The target is an ACT domain-containing protein from Moraxella sp. VT-16-12.

Target sequence: MMPISDLPTLISSMNPVLNDGVYYFATLTKNIPPTDIIASIYEQEGLSVVISEQTAKQHNLATQFKSAWITLNAHSDLSAIGLTATFAKALSDVGISCNVVAGNHHDHIFVPFDKKELAIQTLLALQQSANSSKHLV

Starting minibinder sequence: MTYRARVNGVRITLVEFPDSDPDDPDRYVAVLIAAPEDGDVSRLSASASRGTEAEAMRAFERAIERYR

Structure prediction before any mutation:
Amino acid sequence: MMPISDLPTLISSMNPVLNDGVYYFATLTKNIPPTDIIASIYEQEGLSVVISEQTAKQHNLATQFKSAWITLNAHSDLSAIGLTATFAKALSDVGISCNVVAGNHHDHIFVPFDKKELAIQTLLALQQSANSSKHLV
Amino acid sequence: MTYRARVNGVRITLVEFPDSDPDDPDRYVAVLIAAPEDGDVSRLSASASRGTEAEAMRAFERAIERYR
């Protein structure tokens, strides 16, 4: 369990990683193996999921929001203040939609697939901006 | 390549990334971050541009002047 108040340390240790592959959001209309579901949340409309392109094709699922998956490879701190706001602000400022799924161990970000390179570059630049503060003065 | 400055409590960082065509001298992506040292997210800003190193350095210098 990490202290809440050290936002520069949280940013400088985000360690964003771009996962391979194409991902989609969908509402499940049939059962699929749980290991094929990357993330899920129950809504009144049904079970919302994030799945790979392969899974969507295999089960002929209607999908939306072609996306890339970025994992923040540092440990998640569900009580942290400011981390999500900070990286979402940076992505928003460069014109990138930020869809966050908090895992118990890592935060995950789904961005438009056609903007995946700028997204990872922006998160890396944000991380580097906090490292310079930590190491300099 | 990373460039850094501190101006009146704001960290200004420029990070340059090669674009998909490294043989074109105009093909860099530059990300500029201005981050207040007190962590006030409302004053955080990011911008990105595609261009030359000289254009990126001018943007970095303009950011420094903005916070002076």

Nothing here is measured; all structures and effects on binding are computed predictions.

The first mutant carries V15A, in binder strand 2, where valine rests against target helix residues A125 and Q128. In silico, its affinity improves over the starting design. Alanine keeps only the A125 contact, while binder F17 and Y28 now reach target L118, so the smaller side chain may let the sheet settle against the helix. This mutant becomes the parent sequence, the base for further changes.

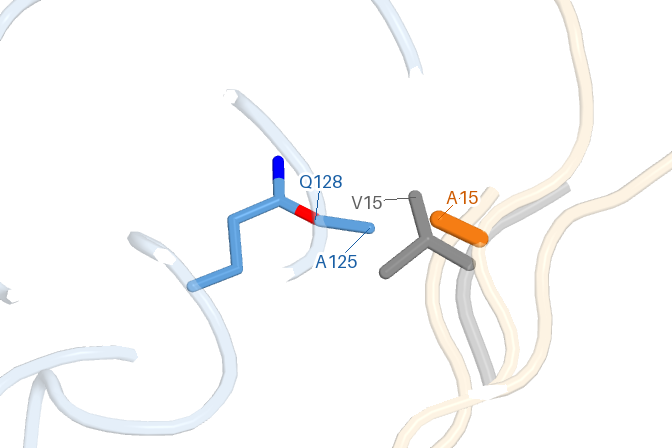
V15A beside target A125 and Q128, with the old side chain gray, the new one orange and target residues blue. Here and below, any dashes link polar atoms that lie close in one sampled model; the discussion ignores those that don't recur across predictions.

A48S adds a hydroxyl to a binder strand 4 residue that touches target L118. The change is predicted to be unfavorable for binding and is dropped. Serine meets target V94 as well as L118, but binder T2 loses its hydrogen bond to target Q128, and binder Y28 leaves L118. A polar group probably suits this hydrophobic patch poorly.

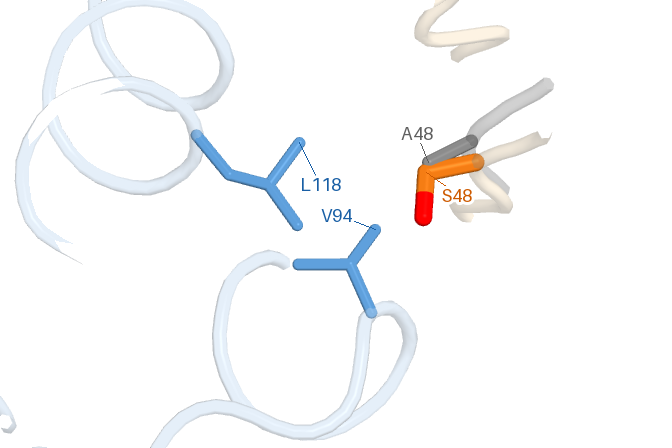
A48S with target V94 and L118.

The next mutant combines T2V, A30G and G39F. Binder T2 in strand 1 hydrogen-bonds to target Q128, A30 in strand 3 has no stable contact, and loop residue G39 grazes target L7. The computed verdict is strongly destabilizing for binding, and the parent sequence stays. No reliable bound arrangement emerges, so the loss cannot be assigned to any one change.

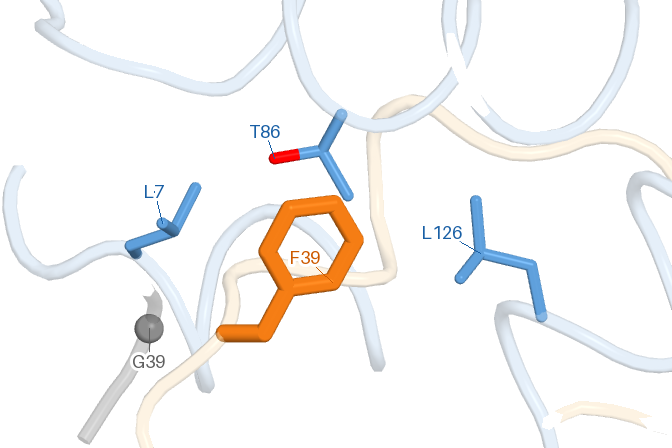
G39F overlaid on the parent pose, with target L7, T86 and L126.

T2F, R11Y and A46Y place aromatic rings in binder strands 1, 2 and 4. T2 bonds to target Q128, R11 touches target S132, and A46 lies against target A90 with a backbone hydrogen bond to target D93. Modelled affinity falls far below that of the parent sequence, and the mutant is discarded. Its placement is uncertain; crowding at position 46, where the binder backbone runs close to the target, is one possible cause.

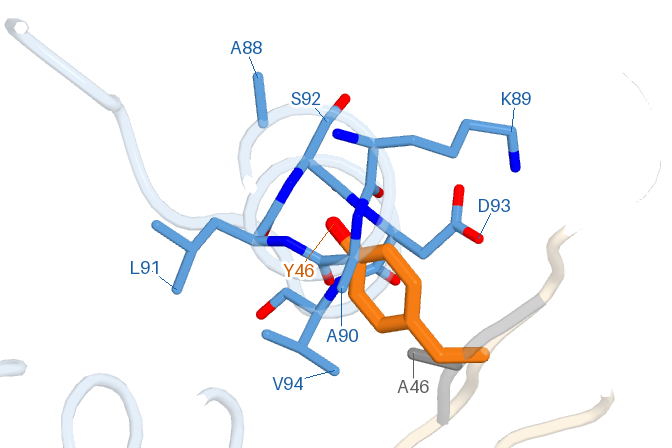
A46Y overlaid on the parent pose, near target K89, A90, D93 and V94.

F17Q replaces a binder strand 2 ring that contacts target L118 and Q121. It is expected to be unfavorable for binding and is not kept. Glutamine finds no lasting partner, although binder R11 gains a contact with target S129. The ring likely covers nonpolar helix surface that a flexible amide cannot.

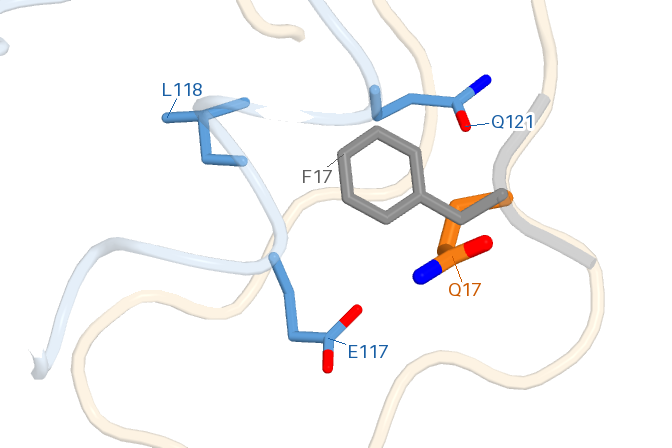
F17Q with target E117, L118 and Q121.

F17D changes the same ring, together with I33V and L44Y. Binder I33 in strand 3 contacts target A125, L126 and S129, while loop residue L44 touches target T86 and K89 and hydrogen-bonds to the latter through its backbone. The set is judged strongly destabilizing in the prediction and is rejected. The binding geometry is unresolved, but adding a charge and resizing hydrophobic side chains could each disturb the fit.

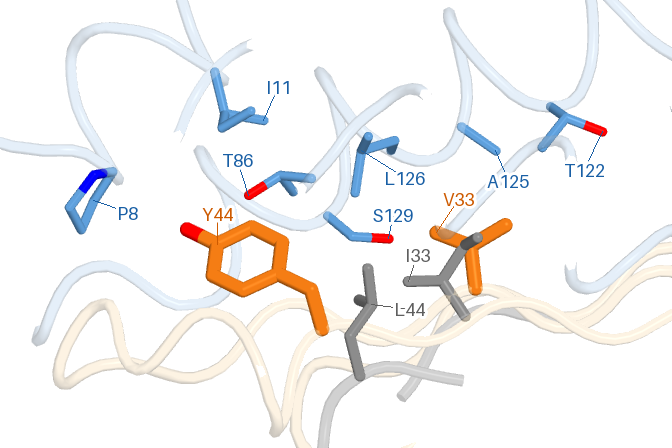
L44Y and I33V among target T86, A125, L126 and S129.

Y3I, R4F and V31Q come next. In binder strand 1, Y3 touches target V137 and R4 hydrogen-bonds to the backbone of target Q128 and N131; in strand 3, V31 meets target T122 and A125. In silico, affinity declines sharply, and the parent sequence stands. With no dependable model of the complex, the loss of arginine's hydrogen bonds and burial of a polar glutamine remain only candidate explanations.

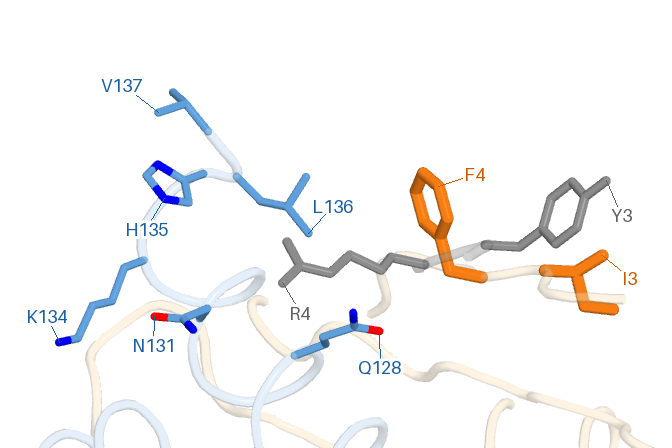
R4F and Y3I near target Q128, N131 and V137.

P22S, A30G and A35F alter binder positions with little part in the interface. Loop residue P22 and strand 3 residue A30 lack stable contacts, and A35, also in strand 3, only brushes target S129. Together they are predicted to be favorable for binding, and all enter the parent sequence. F35 reaches target P8, I11, L126, S129 and A130, while S22 and G30 remain unengaged. Elsewhere, contacts shift from target L118 and T122 toward Q121 and L124. The ring plausibly fills a hydrophobic patch between helices, although its effect is not isolated.

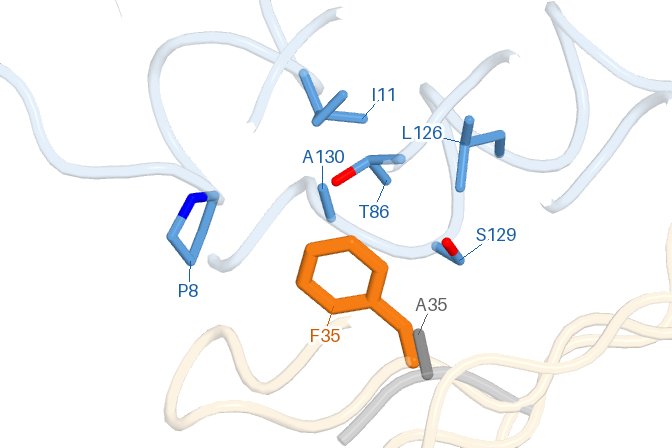
A35F with target P8, I11, T86, L126, S129 and A130.

V31E and V41F replace two binder valines: V31 now sits against target Q121 and A125, and loop residue V41 against target A85, T86 and K89. The modelled effect is strongly destabilizing for binding, and neither change is kept. E31 forms hydrogen bonds to target T122, but F41 only skims T86 and K89, and binder V29 and A48 lose target Q121 and L118, respectively. The cost of burying a carboxylate, a poorly fitting ring, or both may outweigh the new bonds.

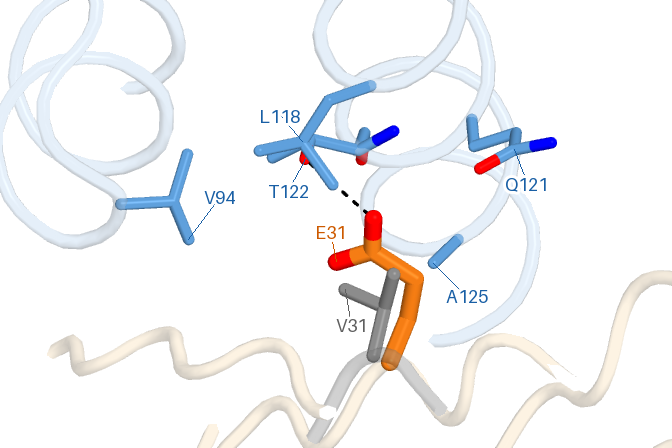
V31E near target L118, Q121, T122 and A125.

T2V alone removes the binder hydroxyl at the position that hydrogen-bonds to target Q128. Computed affinity is on par with the parent sequence, which is retained. Valine still touches Q128, binder R4 gains a hydrogen bond to it, and binder V31 regains target T122. The threonine bond appears dispensable here, perhaps because R4 compensates.

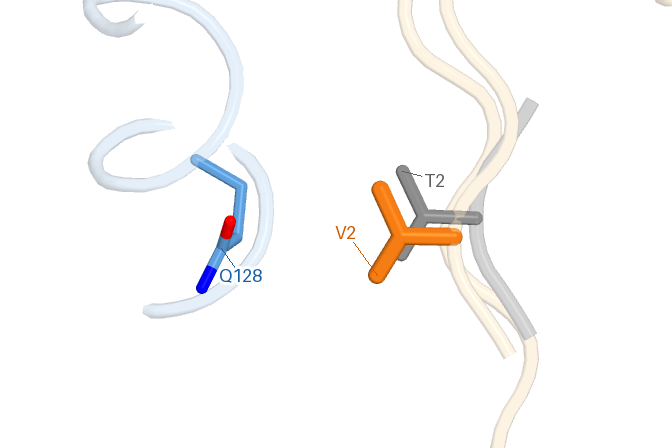
T2V beside target Q128.

E37D and G39F lie in a binder loop, where E37 and G39 make only glancing contact with target P8 and L7, respectively. The pair is predicted to be favorable for binding and joins the parent sequence. D37 has no persistent contact, whereas F39 covers target P8, I11 and A130. Binder F35 trades P8 and A130 for target T86, and binder L44 and V31 gain target L126 and T122. An enlarged hydrophobic cluster is the likely reason, though D37 may contribute. G39F also appeared in the rejected mutant with T2V and A30G, which lacked F35, so its value may depend on its neighbors.

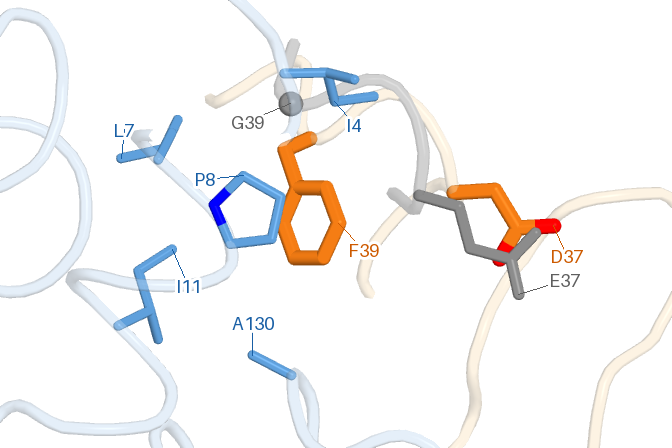
G39F and E37D with target L7, P8, I11 and A130.

F39W, L44M and A48S span the interface: binder F39 contacts target P8, I11 and A130, L44 contacts target T86, K89 and L126, and A48 contacts target V94 and L118. The predicted verdict is strongly destabilizing for binding, and the set is dropped. The binder cannot be placed with confidence. A48S was unfavorable alone in an earlier prediction and may account for part of the loss.

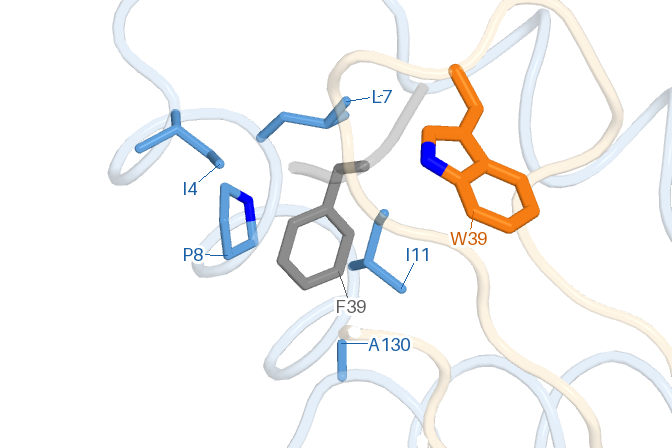
F39W overlaid on the parent pose, near target P8, I11 and A130.

P18S, L44Y and S45V revisit that loop leucine, along with binder P18 in strand 2 and S45 in strand 4, which lightly touch target Q121 and D93, respectively. In silico, affinity declines steeply relative to the parent sequence, which stays. Y44 keeps leucine's contacts and adds hydrogen bonds to the backbone of target T86 and A90. However, binder F17, V29 and V41 lose target L124, Q121 and A85 as contacts move toward target L118. The bulkier tyrosine may displace the binder, although it is never tested alone.

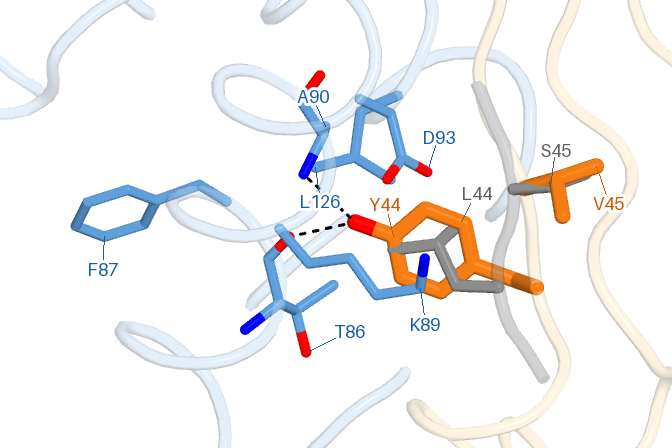
L44Y and S45V with target T86, K89, A90, D93 and L126.

D38T changes a binder loop residue with no regular target partner. It is computed to be unfavorable for binding and is not adopted. Threonine is likewise unengaged, but binder F39 loses target P8, F35 shifts from target T86 to P8 and A130, and R4 loses a hydrogen bond to the target backbone while R11 gains one. Direct contacts do not explain the result; aspartate may help shape the loop.

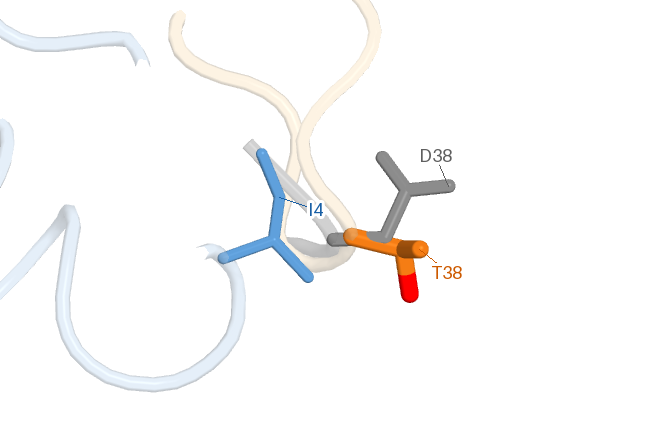
D38T with target I4.

F39Y adds a hydroxyl to the binder ring lying over target P8, I11 and A130. The modelled effect is neutral for binding, and the parent sequence keeps phenylalanine. Tyrosine holds P8 and I11 and exchanges A130 for target L7, while binder R11 gains a hydrogen bond to the backbone of target S129. Either ring seems able to cover this patch.

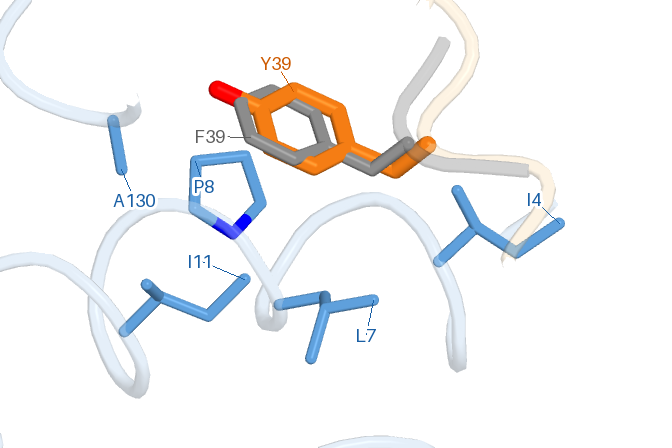
F39Y beside target L7, P8, I11 and A130.

I33Y enlarges the binder strand 3 residue seated against target A125, L126 and S129. Predicted affinity drops far below that of the parent sequence, and the change is rejected. No trustworthy complex is obtained, but the single change suggests that this central site cannot accommodate a long, polar-tipped ring.

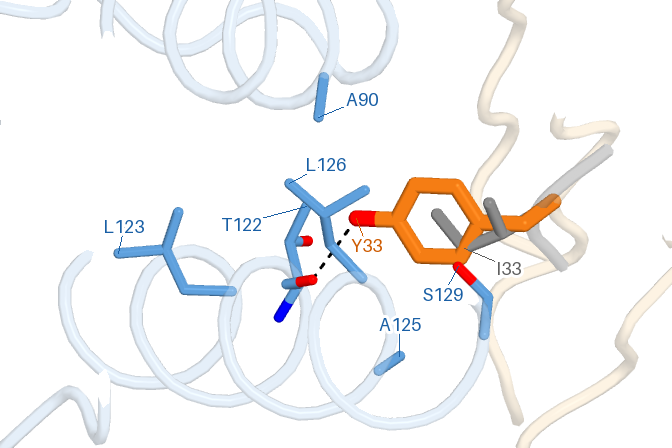
I33Y among target T122, A125, L126 and S129.

The best design carries V15A, P22S, A30G, A35F, E37D and G39F. It is predicted to bind far better than the starting design, with a confidently modelled interface.

Final sequence: MTYRARVNGVRITLAEFPDSDSDDPDRYVGVLIAFPDDFDVSRLSASASRGTEAEAMRAFERAIERYR

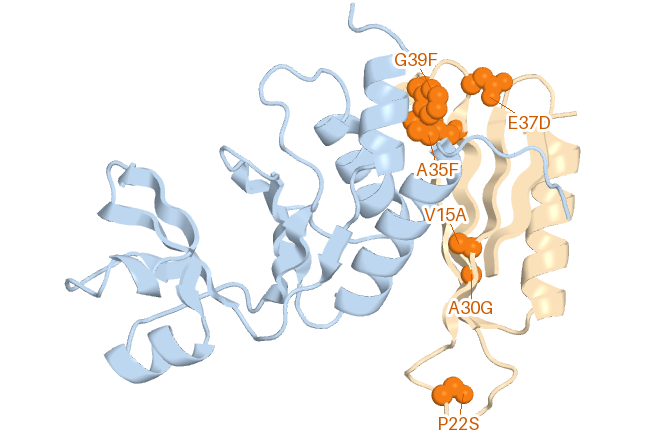
The whole final complex, with the target pale blue, the binder pale orange and side chains that differ from the start as orange spheres.

The predictions favor a binder sheet that lays compact, nonpolar side chains along the target helix from L118 to S129: alanine at binder position 15, valine at 31 and isoleucine at 33, flanked by F17 against target Q121 and L124. They also favor aromatic rings at binder positions 35 and 39, over the patch formed by target P8, I11, L126 and A130. Both rings arrived alongside other changes, and tyrosine serves about as well as phenylalanine at 39.

Along target A85 to V94, the preferred binder residues are the aliphatic V41 and L44 and the small A46 and A48, with backbone hydrogen bonds to target K89 and D93. Binder R4 and R11 supply hydrogen bonds to target Q128 and N131, while position 2 accepts threonine or valine.

The clearest changes to avoid are glutamine at binder position 17, tyrosine at 33, threonine at 38 and serine at 48. Polar residues at 31 and large rings at 41, 44 or 46 are also suspect, though only from combined changes. In these models, extra hydrogen bonds do not make up for disturbed nonpolar packing.